Tuning a minibinder against N-(5'-phosphoribosyl)anthranilate isomerase

The starting design, a 94-residue minibinder, laid its sheet and nearby loops against an alphaproteobacterial N-(5'-phosphoribosyl)anthranilate isomerase. All structures and binding outcomes here were predicted by computer, and none was measured.

Target: MVAVEVKICGVDREETVEASVDAGASMIGLVFFEKSPRFLSLSRASSITQNIPNNVKKVGLFVDPTNREISEVIENVKIDTLQLHGNEDPERVEKIKDFTSLSIIKVIKVKTLQDVKSFKAFEDIADNFLFDAKVSTEKNTNLPGGNAICFDWKVLSGVKIPKPWILAGGLDKNNVANAIKITGAKKVDVSTGVEDKLGVKGIRKIIDFIEATKKLS

Starting design: FDDVIMEFKDPDGKILARARELVDPKGRKFYRIALIDPDGVILLMMNPRMKNLDGLEEEAERELLEENPDVSEEYLRLFREFFKKFKEYVRKNQ

Here is the predicted structure of the unmutated complex.
Amino acid sequence: MVAVEVKICGVDREETVEASVDAGASMIGLVFFEKSPRFLSLSRASSITQNIPNNVKKVGLFVDPTNREISEVIENVKIDTLQLHGNEDPERVEKIKDFTSLSIIKVIKVKTLQDVKSFKAFEDIADNFLFDAKVSTEKNTNLPGGNAICFDWKVLSGVKIPKPWILAGGLDKNNVANAIKITGAKKVDVSTGVEDKLGVKGIRKIIDFIEATKKLS
Amino acid sequence: FDDVIMEFKDPDGKILARARELVDPKGRKFYRIALIDPDGVILLMMNPRMKNLDGLEEEAERELLEENPDVSEEYLRLFREFFKKFKEYVRKNQ
Repeated sequence: MVAVEVKICGVDREETVEASVDAGASMIGLVFFEKSPRFLSLSRASSITQNIPNNVKKVGLFVDPTNREISEVIENVKIDTLQLHGNEDPERVEKIKDFTSLSIIKVIKVKTLQDVKSFKAFEDIADNFLFDAKVSTEKNTNLPGGNAICFDWKVLSGVKIPKPWILAGGLDKNNVANAIKITGAKKVDVSTGVEDKLGVKGIRKIIDFIEATKKLS
Repeated sequence: FDDVIMEFKDPDGKILARARELVDPKGRKFYRIALIDPDGVILLMMNPRMKNLDGLEEEAERELLEENPDVSEEYLRLFREFFKKFKEYVRKNQ
């Protein structure tokens, strides 16, 4: 049985990054979208990444970035992967991949099965996919546990995705084991579900989340 | 960053161009060049192909001017000299 890989996204400080790595996270996400409560300045991101081991992926998260925005980050911060979380079309993603030569995670925002199948437009371009819940302007959540946005995981269980992919969207220690069981995910992502408050990671919650991913083995 | 192999500076000591030697996700070495204005703004970033450096300066200058048409002739001259030295470096280390 293969262990599920964990990405801790929206990291805020050195101590929580260290705790994430020590607990077994294989990927750390740094947010470079100014409107996000998790946004990191270049100096903070550079400081945070200095001590991350080489075998842990350093993922820069962007939303509809310009070439200049990407260039400023990759010139000043040691990241090895770009997560494109906006409405970037395939041509734009291809241009980003060409000019950076970095690994690309393309985010697919999911509500329905048809949303999942939209990954096919990026199949020959992106190196990984991340499936996240689609945000609604009239959001009401009645989901158990982490009341962040989840989607019906069953929409993933019947789709063959021929590239590595990451399950995201409202995961926390209470639901991640079931999400893995339903979807067969080999990689999971968490942000809000391990926060003590918006944009501030909780060390105990990170540890508990990673431990919860192991309960099916 | 210990991957920096070359830098060009203006008379005030501001970095105008930098080359790095990096490794892609498949373990292959590649170069990344950044052309930078005195305020630290990246004017152009590109990955020269190691096997074919012919025309690199012309390609870089065309791309630079497409996005930054106001770049001075002084800076263009400095960038051309940078690329000349970069090509010498790559050929020497092959």

The binder's R18 and R20 formed salt bridges with E75 on a target helix, while its A34, I42 and M45 lay along that helix. Binder residues F30, R32 and N47 met the target's F99 to S101 stretch, and F1 rested on its N76, V77 and K78. Every substitution below was made in the binder, on the running best.

1. The way I see it, F to Y at position 1 was a predicted loss for binding. F1, at the tip of the chain, had leaned on the target's N76, V77 and K78. With tyrosine, the complex could not be placed reliably, so any penalty for the added hydroxyl is conjecture. The starting design stayed.

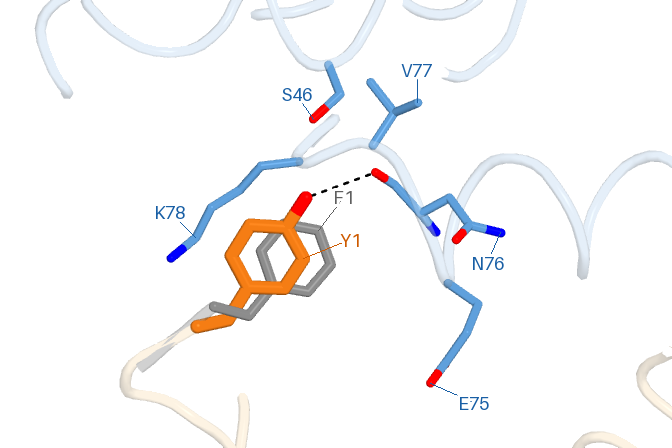
F to Y at position 1 near target E75, N76, V77 and K78, with the old side chain gray, the new one orange and target residues blue. Here and below, any dashes link polar atoms that lie close in one sampled model; the text follows the consensus of the predictions, so the two can differ.

2. When I to W at position 36 was applied, the modelled interaction strengthened. Isoleucine on the third strand had made no consistent contact, but the larger tryptophan reached target E75, and binder R32 gained a salt bridge to that glutamate. The ring may have helped hold E75 among the arginines. This candidate became the running best.

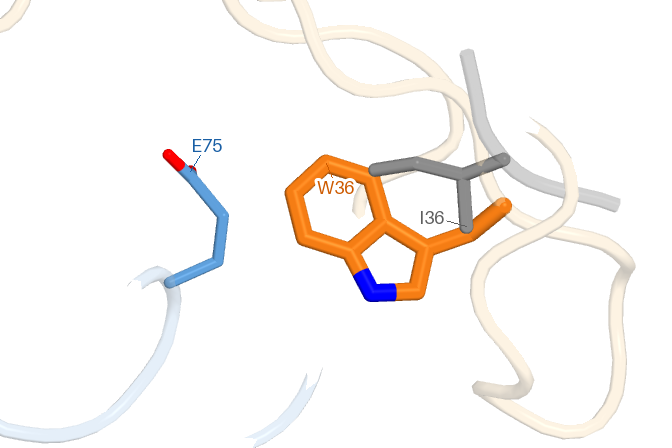
I to W at position 36, with target E75.

3. With A to I at position 34 and I to F at position 42, the binder was expected to bind less readily. On the third strand, I34 still touched target E75. In the loop, F42 traded target E72, E75 and a backbone hydrogen bond to R68 for nonpolar contact with R68 and F99. Binder R32 lost its salt bridge. Either larger side chain could have crowded the helix, and neither was kept.

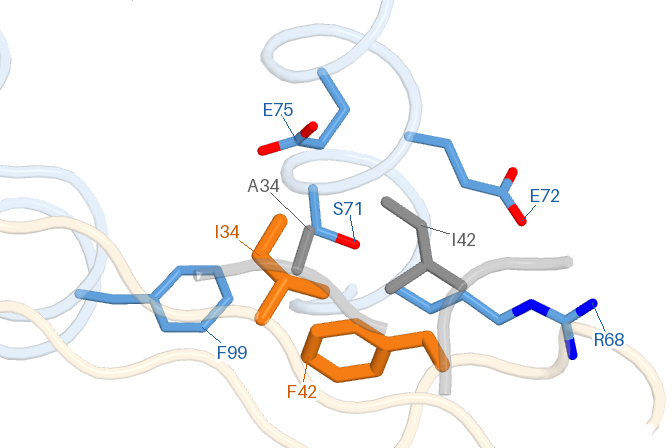
A to I at position 34 and I to F at position 42, with target R68, S71, E72, E75 and F99.

4. The outcome of F to Q at position 30 and M to Y at position 45 was a large predicted loss of binding. These strand residues had supplied nonpolar contact, F30 to target S101 and M45 to target S71, I74 and F99. No trustworthy arrangement emerged afterward. Polar glutamine or a rigid tyrosine ring could have been responsible, and both were dropped.

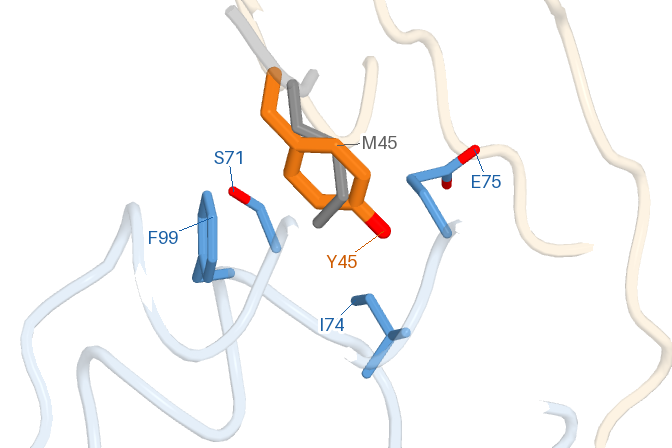
M to Y at position 45, with target S71, I74, E75 and F99.

5. R to S at position 32 with N to F at position 47: a much worse binder, by prediction. From the third strand, R32 had linked target I74, E75 and the T100 backbone, while loop residue N47 hydrogen-bonded to the target's F99 backbone. Serine lacks arginine's reach and charge, and phenylalanine's ring cannot make that bond. The modelled placement was uncertain, and the pair was discarded.

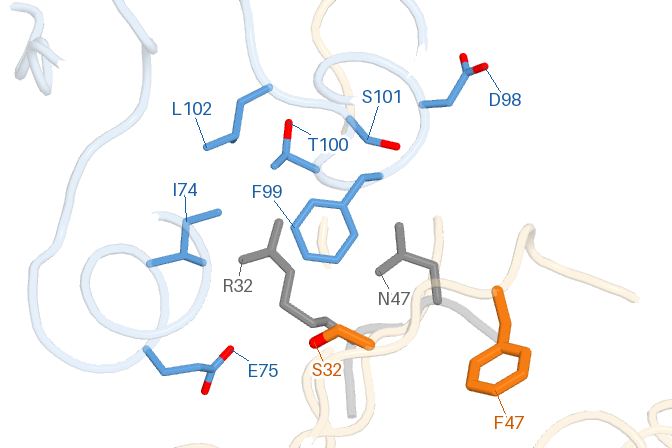
R to S at position 32 and N to F at position 47, with target I74, E75 and D98 to L102.

6. As I read it, M to D at position 50 was a computed gain for binding. Neither residue at this loop position had lasting contact with the target, but neighboring R49 gained a hydrogen bond to the target's D98 backbone. Aspartate may have helped indirectly, by settling the loop. It joined W36 in the running best.

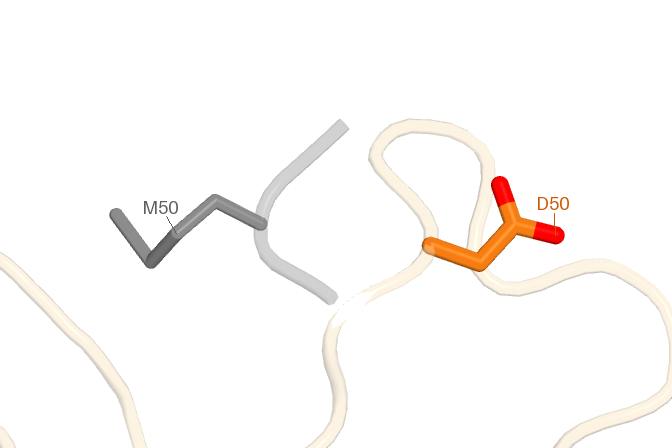
M to D at position 50, with the old binder laid onto the new pose and no target residue close enough to draw.

7. Once M to P at position 46 was applied, predicted binding weakened sharply. Neither side chain engaged the target, but proline lacks the backbone NH used in strand pairing and may have distorted the fourth strand. Binder R20 and I42 lost their hydrogen bonds to target I74 and R68. A new salt bridge from binder D37 to target R68 did not compensate, and M46 stayed.

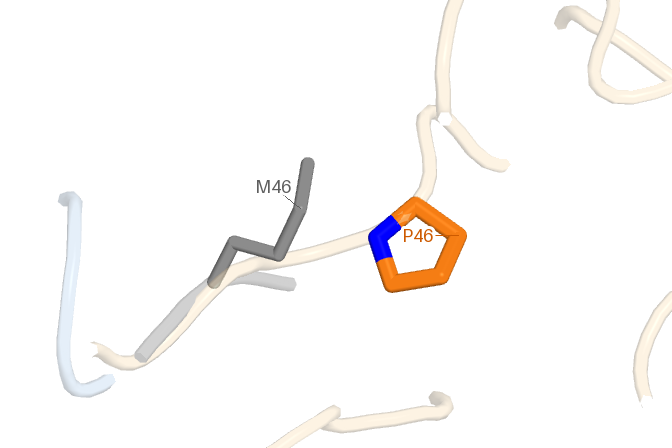
M to P at position 46, with the old binder laid onto the new pose and no target residue in drawing range.

8. Given I to L at position 42, the binder was predicted to bind less readily. Leucine kept the backbone hydrogen bond to target R68 and contact with S71, but let go of E72 and E75, and binder R32 lost its salt bridge. The two side chains differ only in branching, so shape probably mattered. Isoleucine was retained.

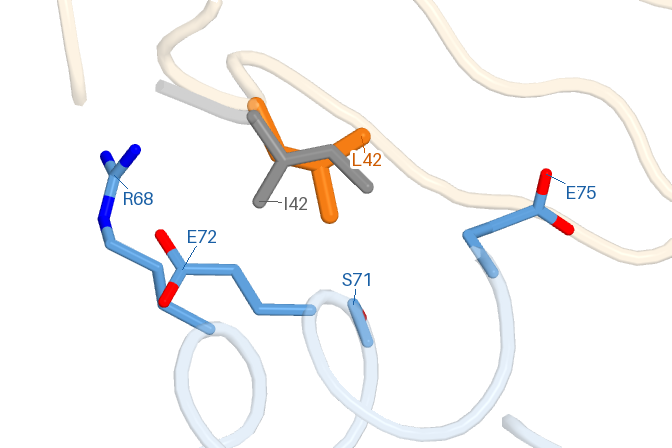
I to L at position 42, with target R68, S71, E72 and E75.

9. The outcome of F to E at position 1 and P to Q at position 25 was a loss of modelled binding. Glutamate gave up phenylalanine's hold on target E75 through K78, perhaps repelled by E75. Loop residue Q25 swapped proline's contact with target L102 and S103 for a hydrogen bond to D80. The salt bridge from binder R32 also vanished. Blame could not be divided, and neither substitution stayed.

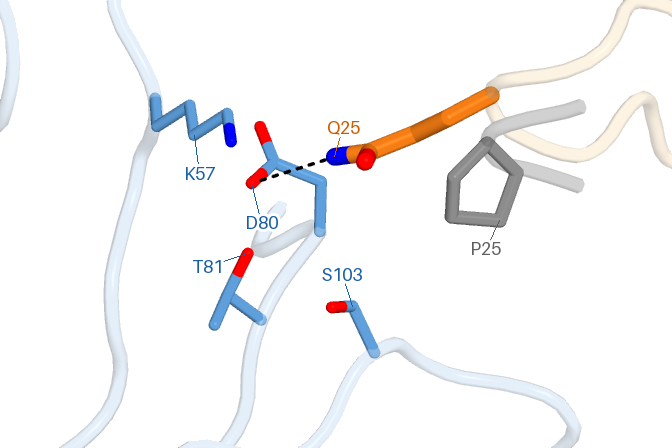
P to Q at position 25, with target K57, D80, T81 and S103 and the old binder laid onto the new pose.

10. F to M at position 1 with N to Q at position 47: a better binder, as computed. Methionine touched only target N76, where phenylalanine had spanned E75 through K78. Glutamine kept asparagine's hydrogen bond to target S101 but lost the one to F99. These thinner contacts did not explain the gain, and neither substitution could be credited alone. Both entered the running best.

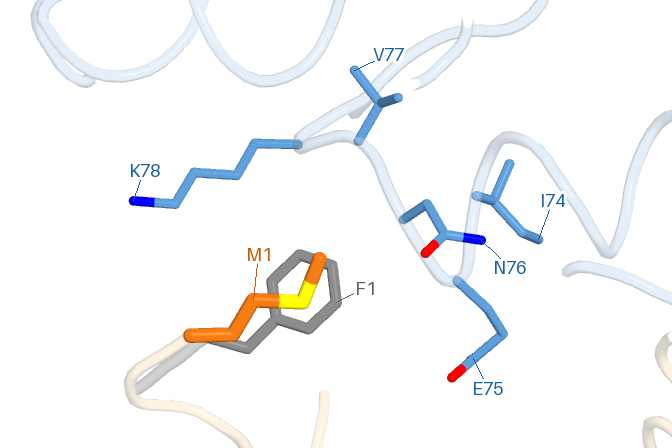
F to M at position 1, with target I74 to K78.

11. To my eye, M to P at position 46, on this newer background, was a large predicted loss for binding. M46 had not been holding the target, yet with proline the complex had no dependable geometry. That again suggested damage to the fourth strand, and the running best stood.

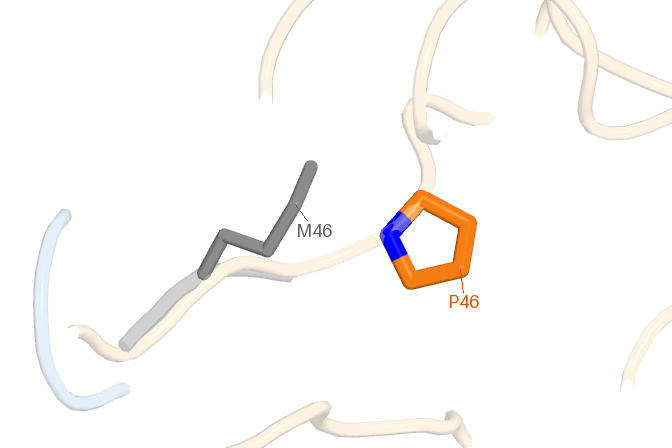
M to P at position 46, with the variant laid onto the earlier design's pose and no target residue near enough to draw.

12. When I to L at position 42 was applied to this running best, computed binding weakened. Leucine matched isoleucine's contacts with target R68, S71 and E72, but binder R32 again lost its salt bridge to target E75. Isoleucine, which stayed, may have supported the arrangement around that glutamate.

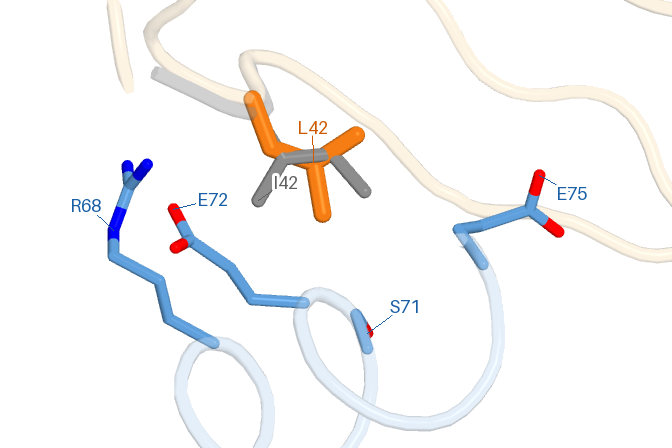
I to L at position 42, beside target R68, S71, E72 and E75.

13. Carrying D to G at position 3, the binder was expected to bind more readily. Neither residue in this opening loop held on to the target, but binder M1 now reached target E75. Extra flexibility, or less negative charge near an acidic site, might have let the chain end settle closer. This candidate became the running best.

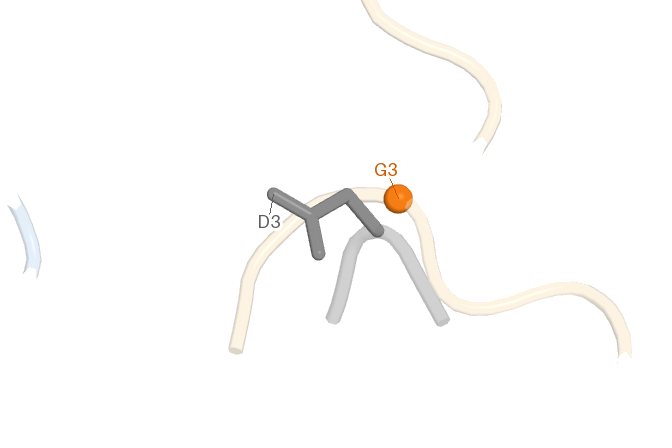
D to G at position 3, with no target residue close enough to draw.

14. The outcome of D to I at position 2 and Q to E at position 47 was a steep fall in predicted binding. The binder sat differently, with position 2 grazing target S43 instead of K78. Q47 had been hydrogen-bonding to target S101 and the F99 and T100 backbone, and E47 kept none of this. Glutamate's inability to donate hydrogen bonds was a plausible cause, though I2 may have contributed. Both were dropped.

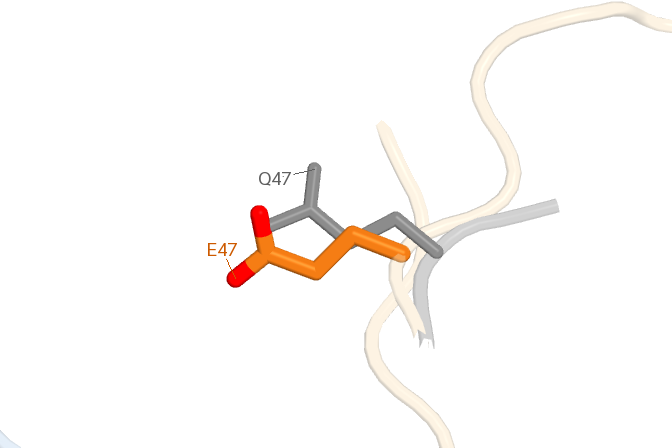
Q to E at position 47, with the old binder laid onto the new pose and no target residue within drawing distance.

15. M to P at position 46, now alongside G3: a far worse binder in the model. Position 46 again stayed off the target, while binder M1 slipped from target E75, and binder R18 and R20 lost their hydrogen bonds to the helix backbone. A local distortion seemed to have spread across the sheet. Methionine remained.

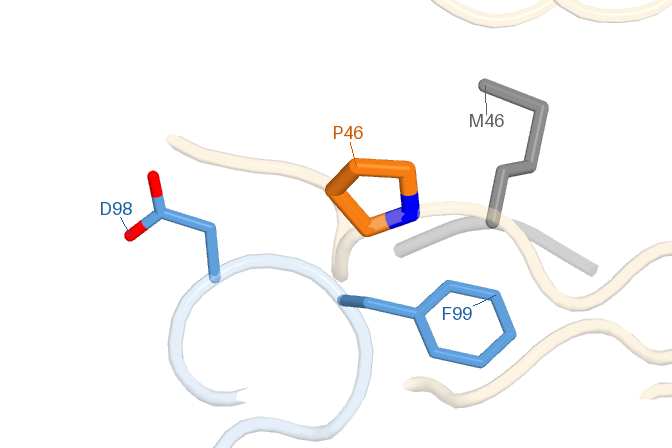
M to P at position 46, with target D98 and F99 and the old binder laid onto the new pose.

16. As I see it, I to V at position 15 with I to L at position 42 was a predicted loss for binding. Loop position 15 had no stable contact either way. Position 42 and binder W36 both lost touch with target E75, and binder Q47 lost its bonds to the target's F99 and T100 backbone. Leucine's earlier results made it the likelier cause. Neither substitution was kept.

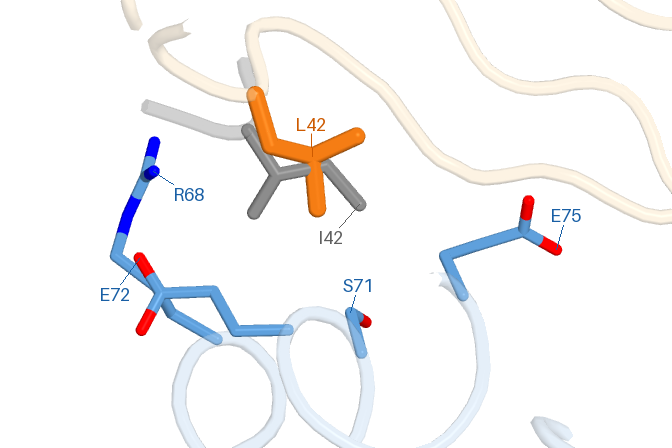
I to L at position 42, near target R68, S71, E72 and E75.

Candidate 13 was the best overall, carrying M1, G3, W36, Q47 and D50. Its interface was modelled with confidence, and its predicted binding was far better than the starting design's.

Final design: MDGVIMEFKDPDGKILARARELVDPKGRKFYRIALWDPDGVILLMMQPRDKNLDGLEEEAERELLEENPDVSEEYLRLFREFFKKFKEYVRKNQ

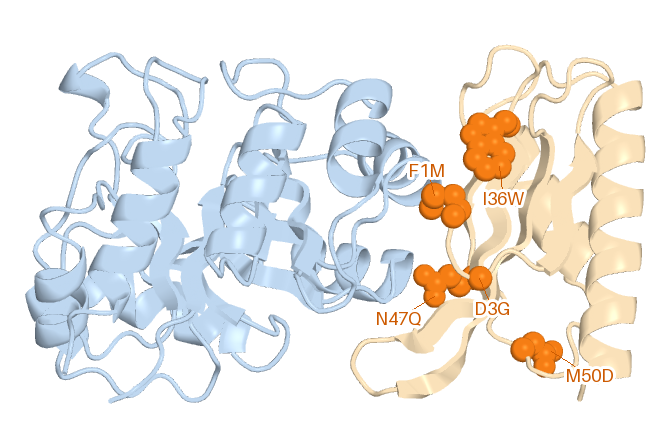
The final complex, with the target pale blue, the binder pale orange and side chains that differ from the start as orange spheres.

The predictions favored a binder that surrounded target E75, with arginines at 18, 20 and 32 for salt bridges and tryptophan at 36 for cover. Along the same helix they favored isoleucine at 42, with small A34 and flexible M45 retained. The target's D98 to S101 stretch suited hydrogen-bond donors, supplied by binder R32, Q47 and R49, with nonpolar F30 and P25 covering target S101 to S103. Methionine at 1 belonged to the best combination, and glycine at 3 and aspartate at 50 appeared to help indirectly.

The clearest things to avoid, by prediction, were proline at 46, leucine at 42 and tyrosine at 1. Glutamate at 1 or 47, removing R32, and bulkier residues at 34 or 45 were also suspect, though each was tested only alongside another substitution.